The target was the molybdopterin synthase catalytic subunit from Balneolaceae.

Target sequence: MKNNESIFIDVQQETLNLQKASDFVNHPEAGAVNLFVGTTRNHHDGKRVIELYYDCYREMAIKELRKIAEKMLEKHDLKRIWITHRTGLVPIGEASIILAVSSAHRKNAFEATAEAMELIKKEVPIWKKERFGDETVWKEEKLIENDGEGKGEK

Starting minibinder sequence: MSEEYVEVTDELLEELAELARRKEEELAARGLSEEEIDARMLEEFNPSAVERELRRRGRVPHSELMELYLAVMEIFGEDLGWTPNPEDDDY

In silico complex, binder last:
Amino acid sequence: MKNNESIFIDVQQETLNLQKASDFVNHPEAGAVNLFVGTTRNHHDGKRVIELYYDCYREMAIKELRKIAEKMLEKHDLKRIWITHRTGLVPIGEASIILAVSSAHRKNAFEATAEAMELIKKEVPIWKKERFGDETVWKEEKLIENDGEGKGEK
Amino acid sequence: MSEEYVEVTDELLEELAELARRKEEELAARGLSEEEIDARMLEEFNPSAVERELRRRGRVPHSELMELYLAVMEIFGEDLGWTPNPEDDDY
């Protein structure tokens, strides 16, 4: 199953390209383009994240991403959809995922974006590995956290 | 359903663990630092490398390879420090 005029899917080590995503989803009949960029934060669950890595069985991830893209395209009457996920080292602040959609009107684009991201998180088997500031030793978490921050929200 | 098509044996898991261990020993014998060894293991025993190793062994249909891979990664991936990406709010 390949990319076509309406759907672009890739899983790649190279830096993700927001401009290409935006250009791809432009469509003469679309009055709305919505873009979501998932970025790497410098902390997770109160710990400082130094490095974030993603990896996956590429063919499986692409198959599941395409299934989601096809569903969103039809359900929300989109014109085009672009999903790219990065693998390998993703530096702090860089994009792990770019999702772009276009539709005649803005409501479809917003709803499709929100639903697609939920499905991607739950259904696409992508693995991550986080490296924390204390080399994964439990005691170094205390040096990163504010006291009590993790207790009240879990 | 998917569990019916996926059989993860102790022998398979032990073979994968042995491959990882031998690689670490090889790198240490070459004088690489612990940090350099960790970096090499990240590159060579990642989720995609598990897929390549299972595919190289052969003898499973493509659809069963995906289910076998998921079963192996649920057990072996955590030993290598990889976790699934569901359920956090980071993206």
């Amino acid at each position: 199953m390949k990319n076509n005029e309406s759907i672009f899917i890739d899983v790649q080590q190279e830096t993700l390209n927001l401009q290409k995503a935006s250009d791809f989803v432009n469509h003469p009949e679309a009055g709305a383009v919505n873009l979501f960029v998932g970025t790497t934060r410098n902390h997770h669950d109160g710990k400082r994240v130094i490095e974030l890595y993603y990896d996956c069985y590429r063919e499986m991830a692409i198959k599941e991403l395409r299934k989601i893209a096809e569903k969103m395209l039809e359900k929300h009457d989109l014109k085009r959809i672009w999903i790219t996920h990065r693998t390998g080292l993703v530096p702090i602040g860089e994009a792990s995922i770019i999702l772009a959609v276009s539709s005649a009107h803005r409501k479809n684009a917003f709803e499709a974006t929100a639903e697609a991201m939920e499905l991607i998180k739950k259904e696409v088997p992508i693995w991550k590995k986080e490296r924390f500031g204390d080399e994964t030793v439990w005691k170094e978490e205390k040096l990163i956290e504010n006291d009590g921050e993790g207790k009240g929200e879990k | 359903m998917s569990e019916e098509y996926v059989e993860v044996t102790d022998e398979l898991l032990e073979e994968l663990a042995e491959l990882a261990r031998r690689k670490e020993e090889e790198l240490a014998a070459r004088g690489l630092s612990e940090e350099e060894i960790d970096a090499r293991m990240l590159e060579e025993f990642n989720p995609s490398a598990v897929e390549r190793e299972l595919r190289r062994r052969g003898r499973v249909p493509h659809s069963e390879l995906m289910e076998l891979y998921l079963a192996v990664m649920e057990i072996f991936g955590e030993d290598l420090g990889w976790t699934p990406n569901p359920e956090d709010d980071d993206y």

All structures and binding outcomes described here were computed, not measured.

The first binder mutations, P47N+E51I, were predicted to give much weaker binding. In helix 3 of the parent sequence, P47 had rested against target D55 and W127, and E51 against target Y57. The mutant could not be placed reliably on the target. Losing the rigid proline ring may have disturbed the start of the helix, although the two mutations were not separated.

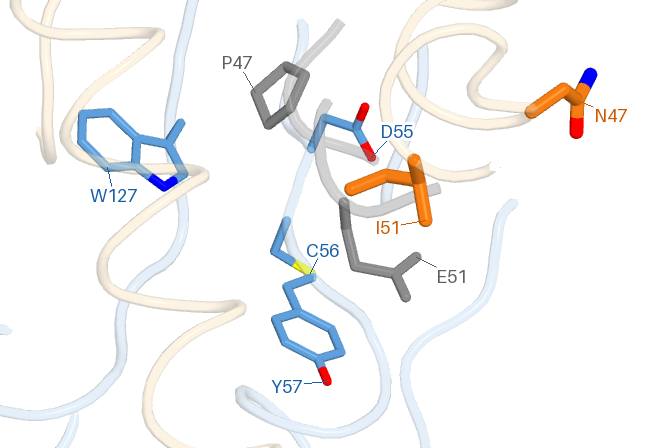
P47N+E51I near target D55, Y57 and W127, with old side chains in gray, new ones in orange and target residues in blue. Each close-up shows one of several predicted models, with close polar atoms joined by dashes; some don't hold up in repeat predictions, and the text doesn't count them.

The interaction made by the G77A mutant was predicted to gain strength over the parent sequence. G77, in helix 4, had made no steady contact, whereas the alanine methyl group reached target W127. This nonpolar contact, perhaps with alanine's greater helix propensity, appeared to outweigh a lost backbone hydrogen bond between binder N85 and target I126. G77A was carried forward.

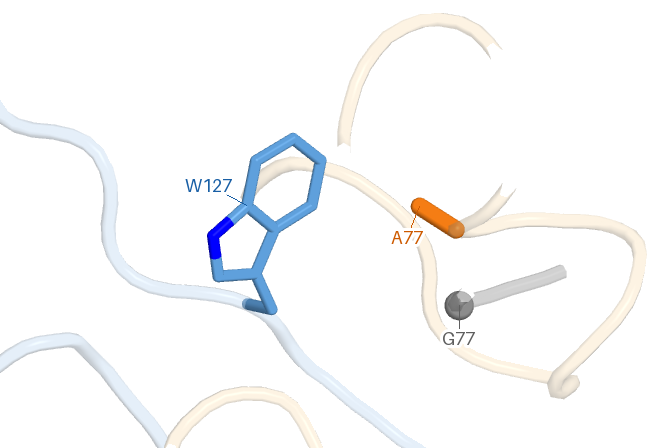
G77A beside target W127.

For L80Y+T83G, predicted binding moved sharply downward. Both positions lay in the binder's C-terminal loop, where the L80 backbone had hydrogen-bonded to target K129 and T83 had bonded to the backbone of target K128. No dependable binding mode emerged. Glycine may have left the loop too flexible to hold this pairing.

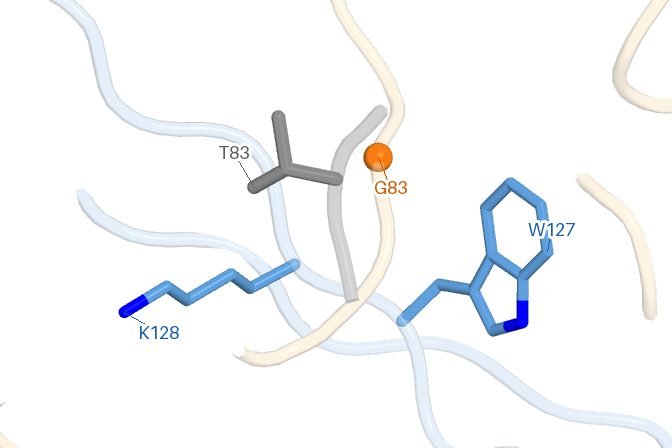
T83G near target W127 and K128.

With A77V+L80Y, the binder's modelled hold on the target became tighter. V77 only grazed target W127, and Y80 kept the backbone hydrogen bond to target K129. Elsewhere, binder L42 gained contact with target E51 and K129, and binder N46 traded contact with target D55 for a hydrogen bond to target Y53. Binder P47 and E51 lost their contacts with target W127 and Y57, respectively. The gain may have come from this resettling, and the tolerance of Y80 pointed to T83G as the earlier liability. Both mutations were kept.

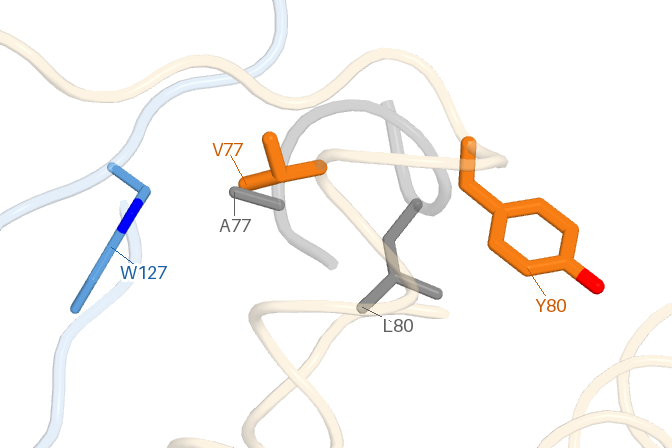
A77V+L80Y with target W127.

The N46S+N85I mutant was predicted to bind far less strongly than the parent sequence. These binder loop asparagines had held separate parts of the site, N46 by hydrogen-bonding to target Y53 and N85 by pairing its backbone with that of target I126, a bond present again in this parent. The mutant's placement was uncertain. Serine may have been too short, or the branched isoleucine ill suited to the loop's shape.

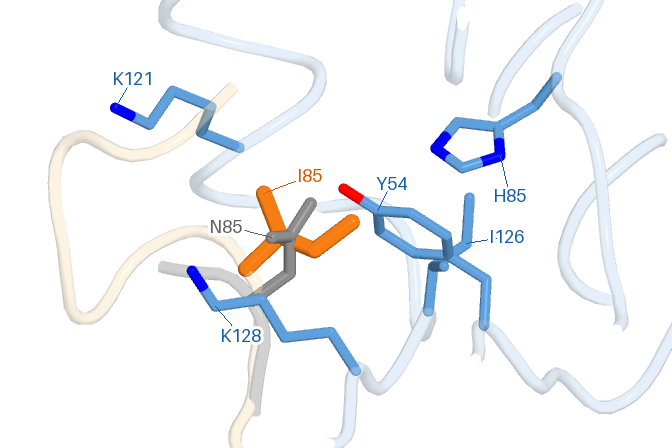
N85I near target K121, I126 and K128.

E78P+D88S gave a large loss of predicted affinity. Binder E78, in helix 4, had no steady partner, while loop residue D88 had formed a salt bridge with target K121. No convincing complex was obtained. Proline could have distorted the helix and serine removed the complementary charge, so either might have been responsible.

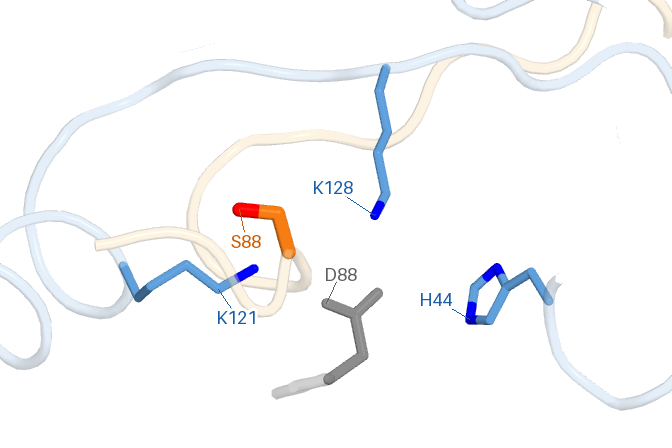
D88S near target H44, K121 and K128.

The expected effect of M1H+Y69L was a marked weakening of binding. Binder M1 had made no lasting contact, but Y69, in helix 4, had lain against target D55, C56, Y57 and W127 and hydrogen-bonded to the first two. The mutant had no well-defined position on the target, plausibly because leucine could not replace the broad, flat ring.

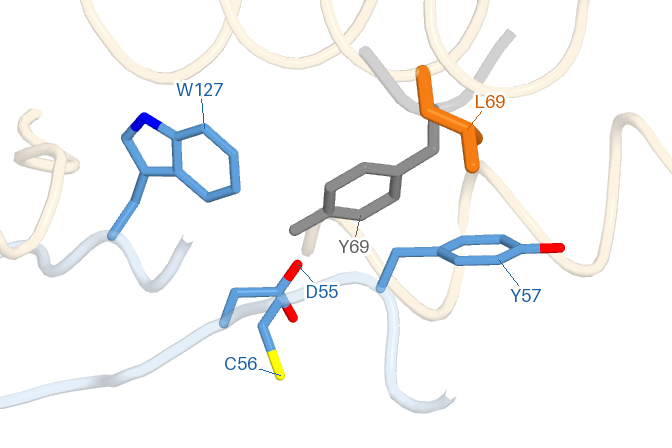
Y69L among target D55, C56, Y57 and W127.

The computed interaction of the S48D+D88N mutant lost much of the strength of the parent sequence. Binder S48, in helix 3, had hydrogen-bonded to target D55 through both backbone and side chain, and binder D88 had paired with target K121. The new contacts could not be assigned. Aspartate at 48 would have faced another carboxylate, while asparagine at 88 lacked the charge for a salt bridge.

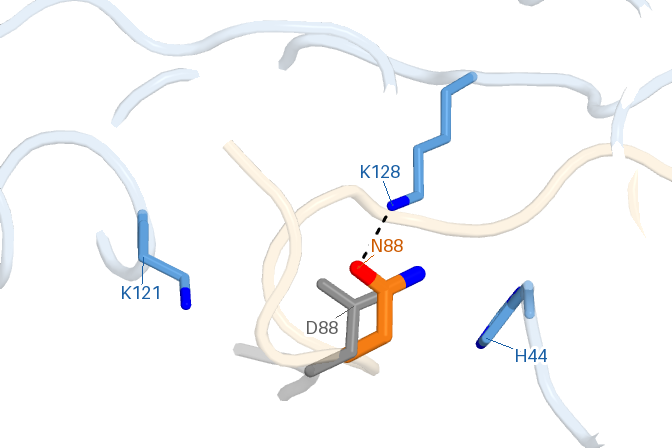
D88N near target H44, K121 and K128.

Predicted binding fell steeply with L42R+L70F. Binder L42, in helix 2, had nestled among target E51, Y53, K129 and R131, whereas arginine kept only target Y53, to which it also hydrogen-bonded. In helix 4, F70 lost the contact that leucine had made with target M60. The binder shifted, its M66 and Y69 reaching target P125 as its N46 left target Y53. A positive charge near two basic residues, or the bulkier ring, may have displaced it.

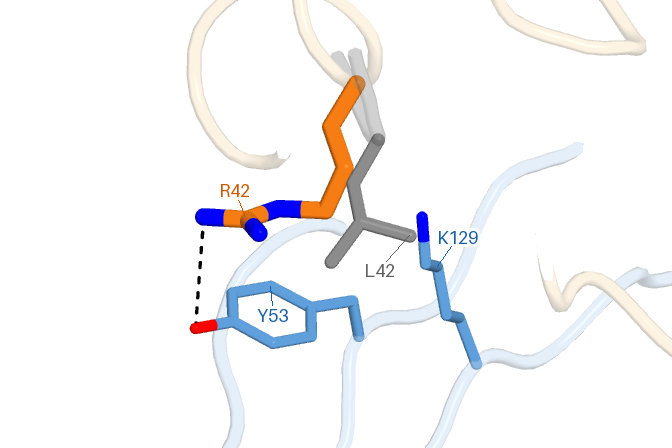
L42R near target Y53 and K129.

After P47K+M73V, the binder's predicted hold was far looser. P47 had touched target D55, and M73, in helix 4, had leaned on target W127. Although lysine might have paired with the aspartate, no reliable arrangement was found. This second setback on replacing P47 suggested a need for proline, but valine may also have been too short to reach the tryptophan.

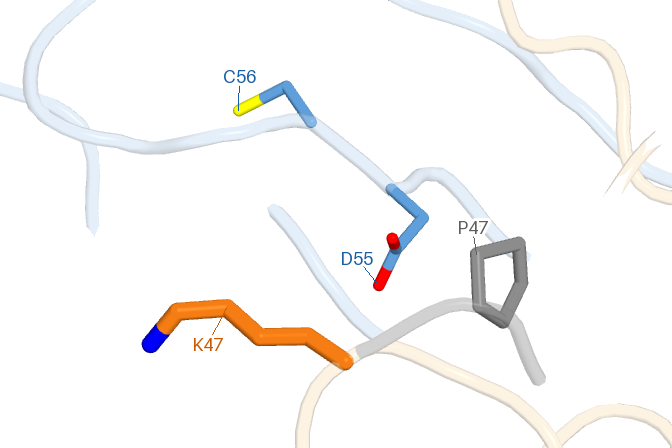
P47K beside target D55 and C56.

The single mutant N46S was expected to bind much less strongly than the parent sequence. Binder N46 had both touched and hydrogen-bonded to target Y53, and with serine the binding mode became uncertain. The reach of the amide therefore appeared to matter, beyond polarity alone. N46S could account for the earlier N46S+N85I result, leaving the effect of N85I unknown.

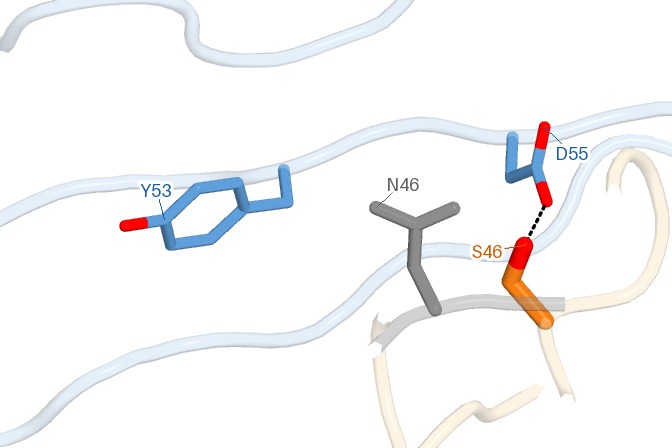
N46S near target Y53 and D55.

A20I+L42E produced a large drop in predicted affinity. Binder A20, in helix 1, had no steady target contact, whereas L42 had sat against target E51, Y53, K129 and R131. The mutant could not be positioned with confidence. Since both charges had now fared poorly at position 42, a nonpolar side chain seemed preferred, although neither replacement was made alone.

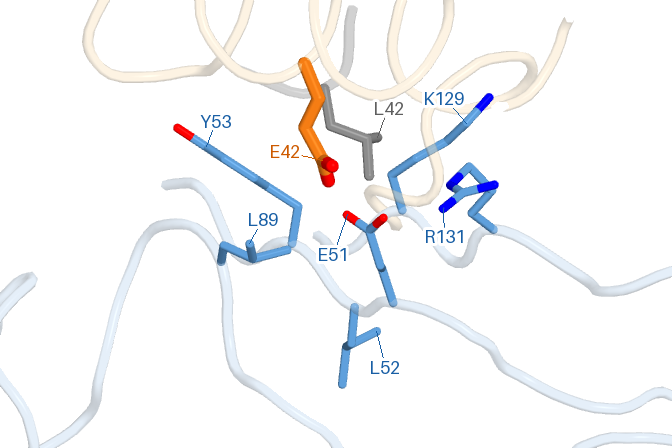
L42E among target E51, Y53, K129 and R131.

Y69T+P86D was predicted to result in much weaker binding. Binder Y69 had spanned target D55, C56, Y57 and W127, while loop residue P86 had only brushed target K121. No trustworthy complex was found. As with Y69L, removal of the aromatic ring was the simplest explanation, though a contribution from P86D was not excluded.

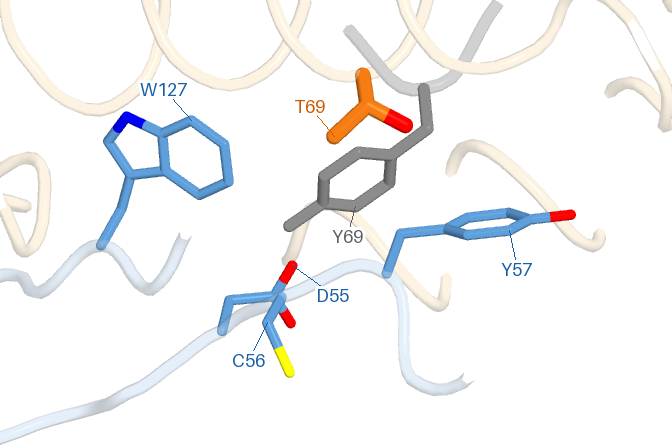
Y69T among target D55, C56, Y57 and W127.

The interaction made by the E53R mutant was predicted to lose considerable strength against the parent sequence. Binder E53, in helix 3, had no persistent target partner, yet reversing its charge left the binder without a clear placement. The contacts did not explain this result.

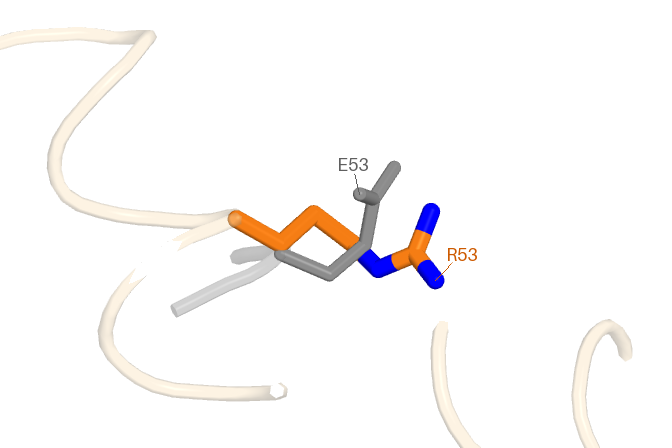
E53R, with no target residue close enough to be drawn.

For E51A+Y69F, predicted binding moved upward. Binder position 51, in helix 3, made no steady contact before or after. F69 gave up the tyrosine's hydrogen bonds but stayed against target D55, C56, Y57 and W127, and binder W82 gained contact with target Y54. Taken with the leucine and threonine mutants, this suggested that the ring mattered and the hydroxyl was dispensable. Neither mutation could be credited alone, and both entered the parent sequence.

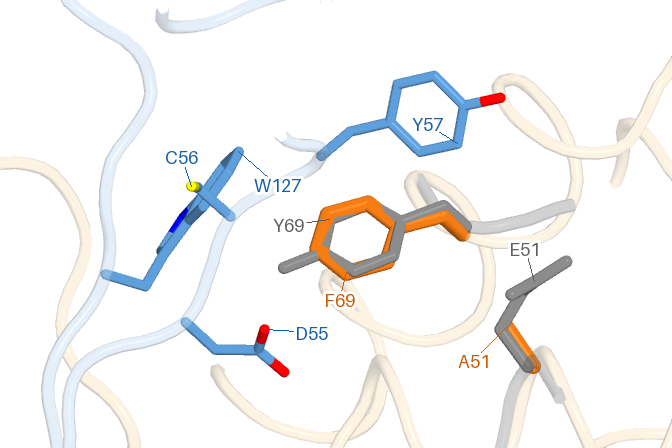
E51A+Y69F with target D55, C56, Y57 and W127.

With Y80W+P84Y, the modelled hold on the target loosened greatly. In the binder's C-terminal loop, Y80 had made a backbone hydrogen bond to target K129, and P84 had rested on target W127. The mutant's contacts were unresolved. Two larger side chains may have crowded the loop, or the loss of proline may have relaxed a shape needed for backbone pairing.

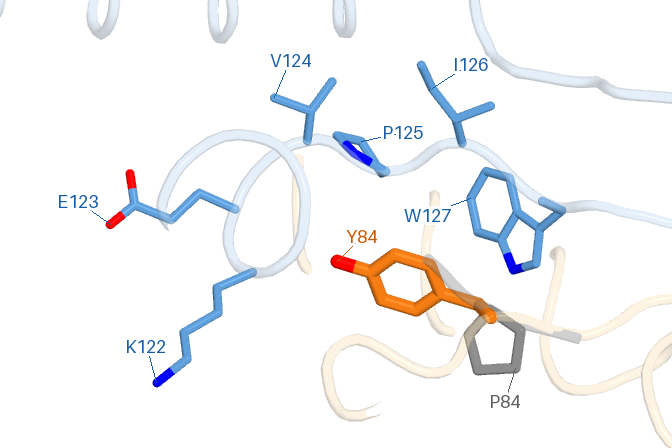
P84Y beside the target segment from K122 to W127.

The P86S+D90S mutant was predicted to bind more strongly than the parent sequence. Near the binder's C terminus, D90 had formed salt bridges with target R41 and K128 but had also lain close to the like charge of target E130. S90 instead hydrogen-bonded to target K121 and K128, while S86 lightly touched target K121 and K122. Binder N85 gained a hydrogen bond to target K121 and contact with target I126, and binder D88 lost a hydrogen bond to target H44. A neutral hydroxyl may have suited this patch of mixed charge, although the two serines were not tested separately. Both were retained.

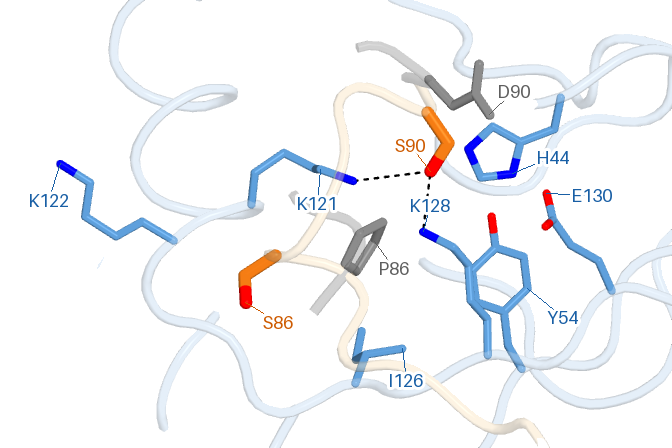
P86S+D90S near target K121, K122, K128 and E130.

E53R+L68A led to a large loss of predicted affinity. Neither binder position, in helices 3 and 4 respectively, held a steady target contact before or after. Elsewhere, binder L42, M66 and F69 lost contact with target R131, Y57 and D55, respectively, while binder P47 gained target C56 and W127 and binder A51 gained target Y57. The effect appeared indirect, and E53R had already been enough on its own to cause such a loss.

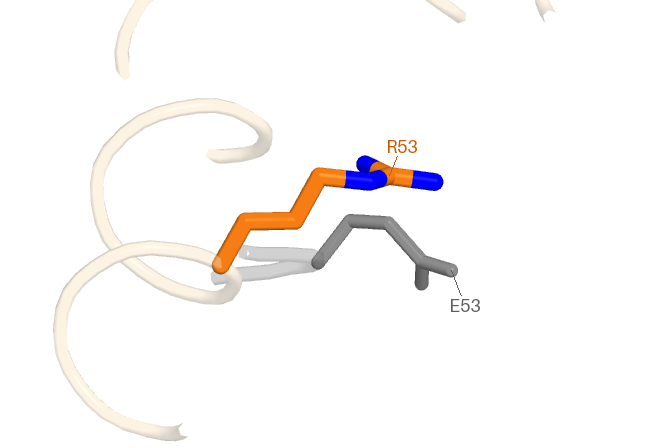
E53R in the E53R+L68A mutant, with no target residue near enough to be shown.

The best design was therefore the one obtained with P86S+D90S, which differed from the start by E51A+Y69F+G77V+L80Y+P86S+D90S. It was predicted to bind far more strongly than the starting design, with a confidently modelled interface.

Final sequence: MSEEYVEVTDELLEELAELARRKEEELAARGLSEEEIDARMLEEFNPSAVARELRRRGRVPHSELMELFLAVMEIFVEDYGWTPNSEDDSY

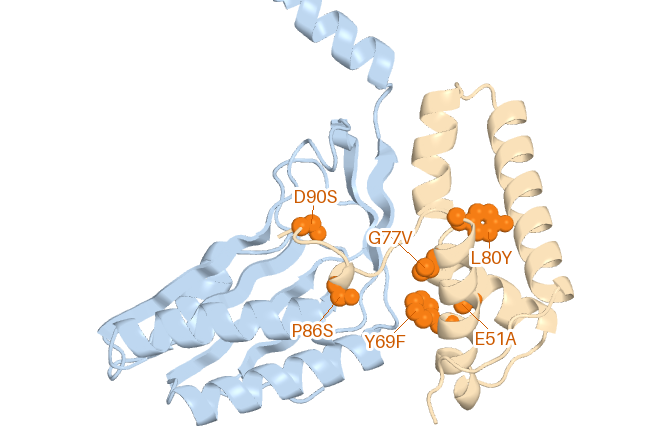
The final complex, with the target in pale blue, the binder in pale orange and side chains that differ from the start as orange spheres.

Overall, the predictions favored a nonpolar face on binder helix 4 (L65, M66, F69, L70 and M73) covering target Y57, M60 and W127, with an aromatic ring at 69 and a small nonpolar residue in place of glycine at 77. Around target Y53 and D55, they favored leucine at binder position 42, asparagine at 46, proline at 47 and a small hydrogen-bonding serine at 48.

In the binder's C-terminal loop, the favored design used the backbones of Y80, T83 and N85 to bond to target K129, K128 and I126, with W82 and P84 against target W127. An acidic D88 and a neutral, polar S90 engaged target K121 and K128. Binder Y91, which like W82 was never varied, lay among target Y54, H85, I97 and M117.

The predictions disfavored N46S and E53R individually. On the less direct evidence of paired mutations, they also disfavored charge at binder position 42, replacement of P47, an acid at 48, loss of the ring at 69, proline within helix 4, glycine at 83, added bulk at 80 and 84 together, and loss of the charge at 88.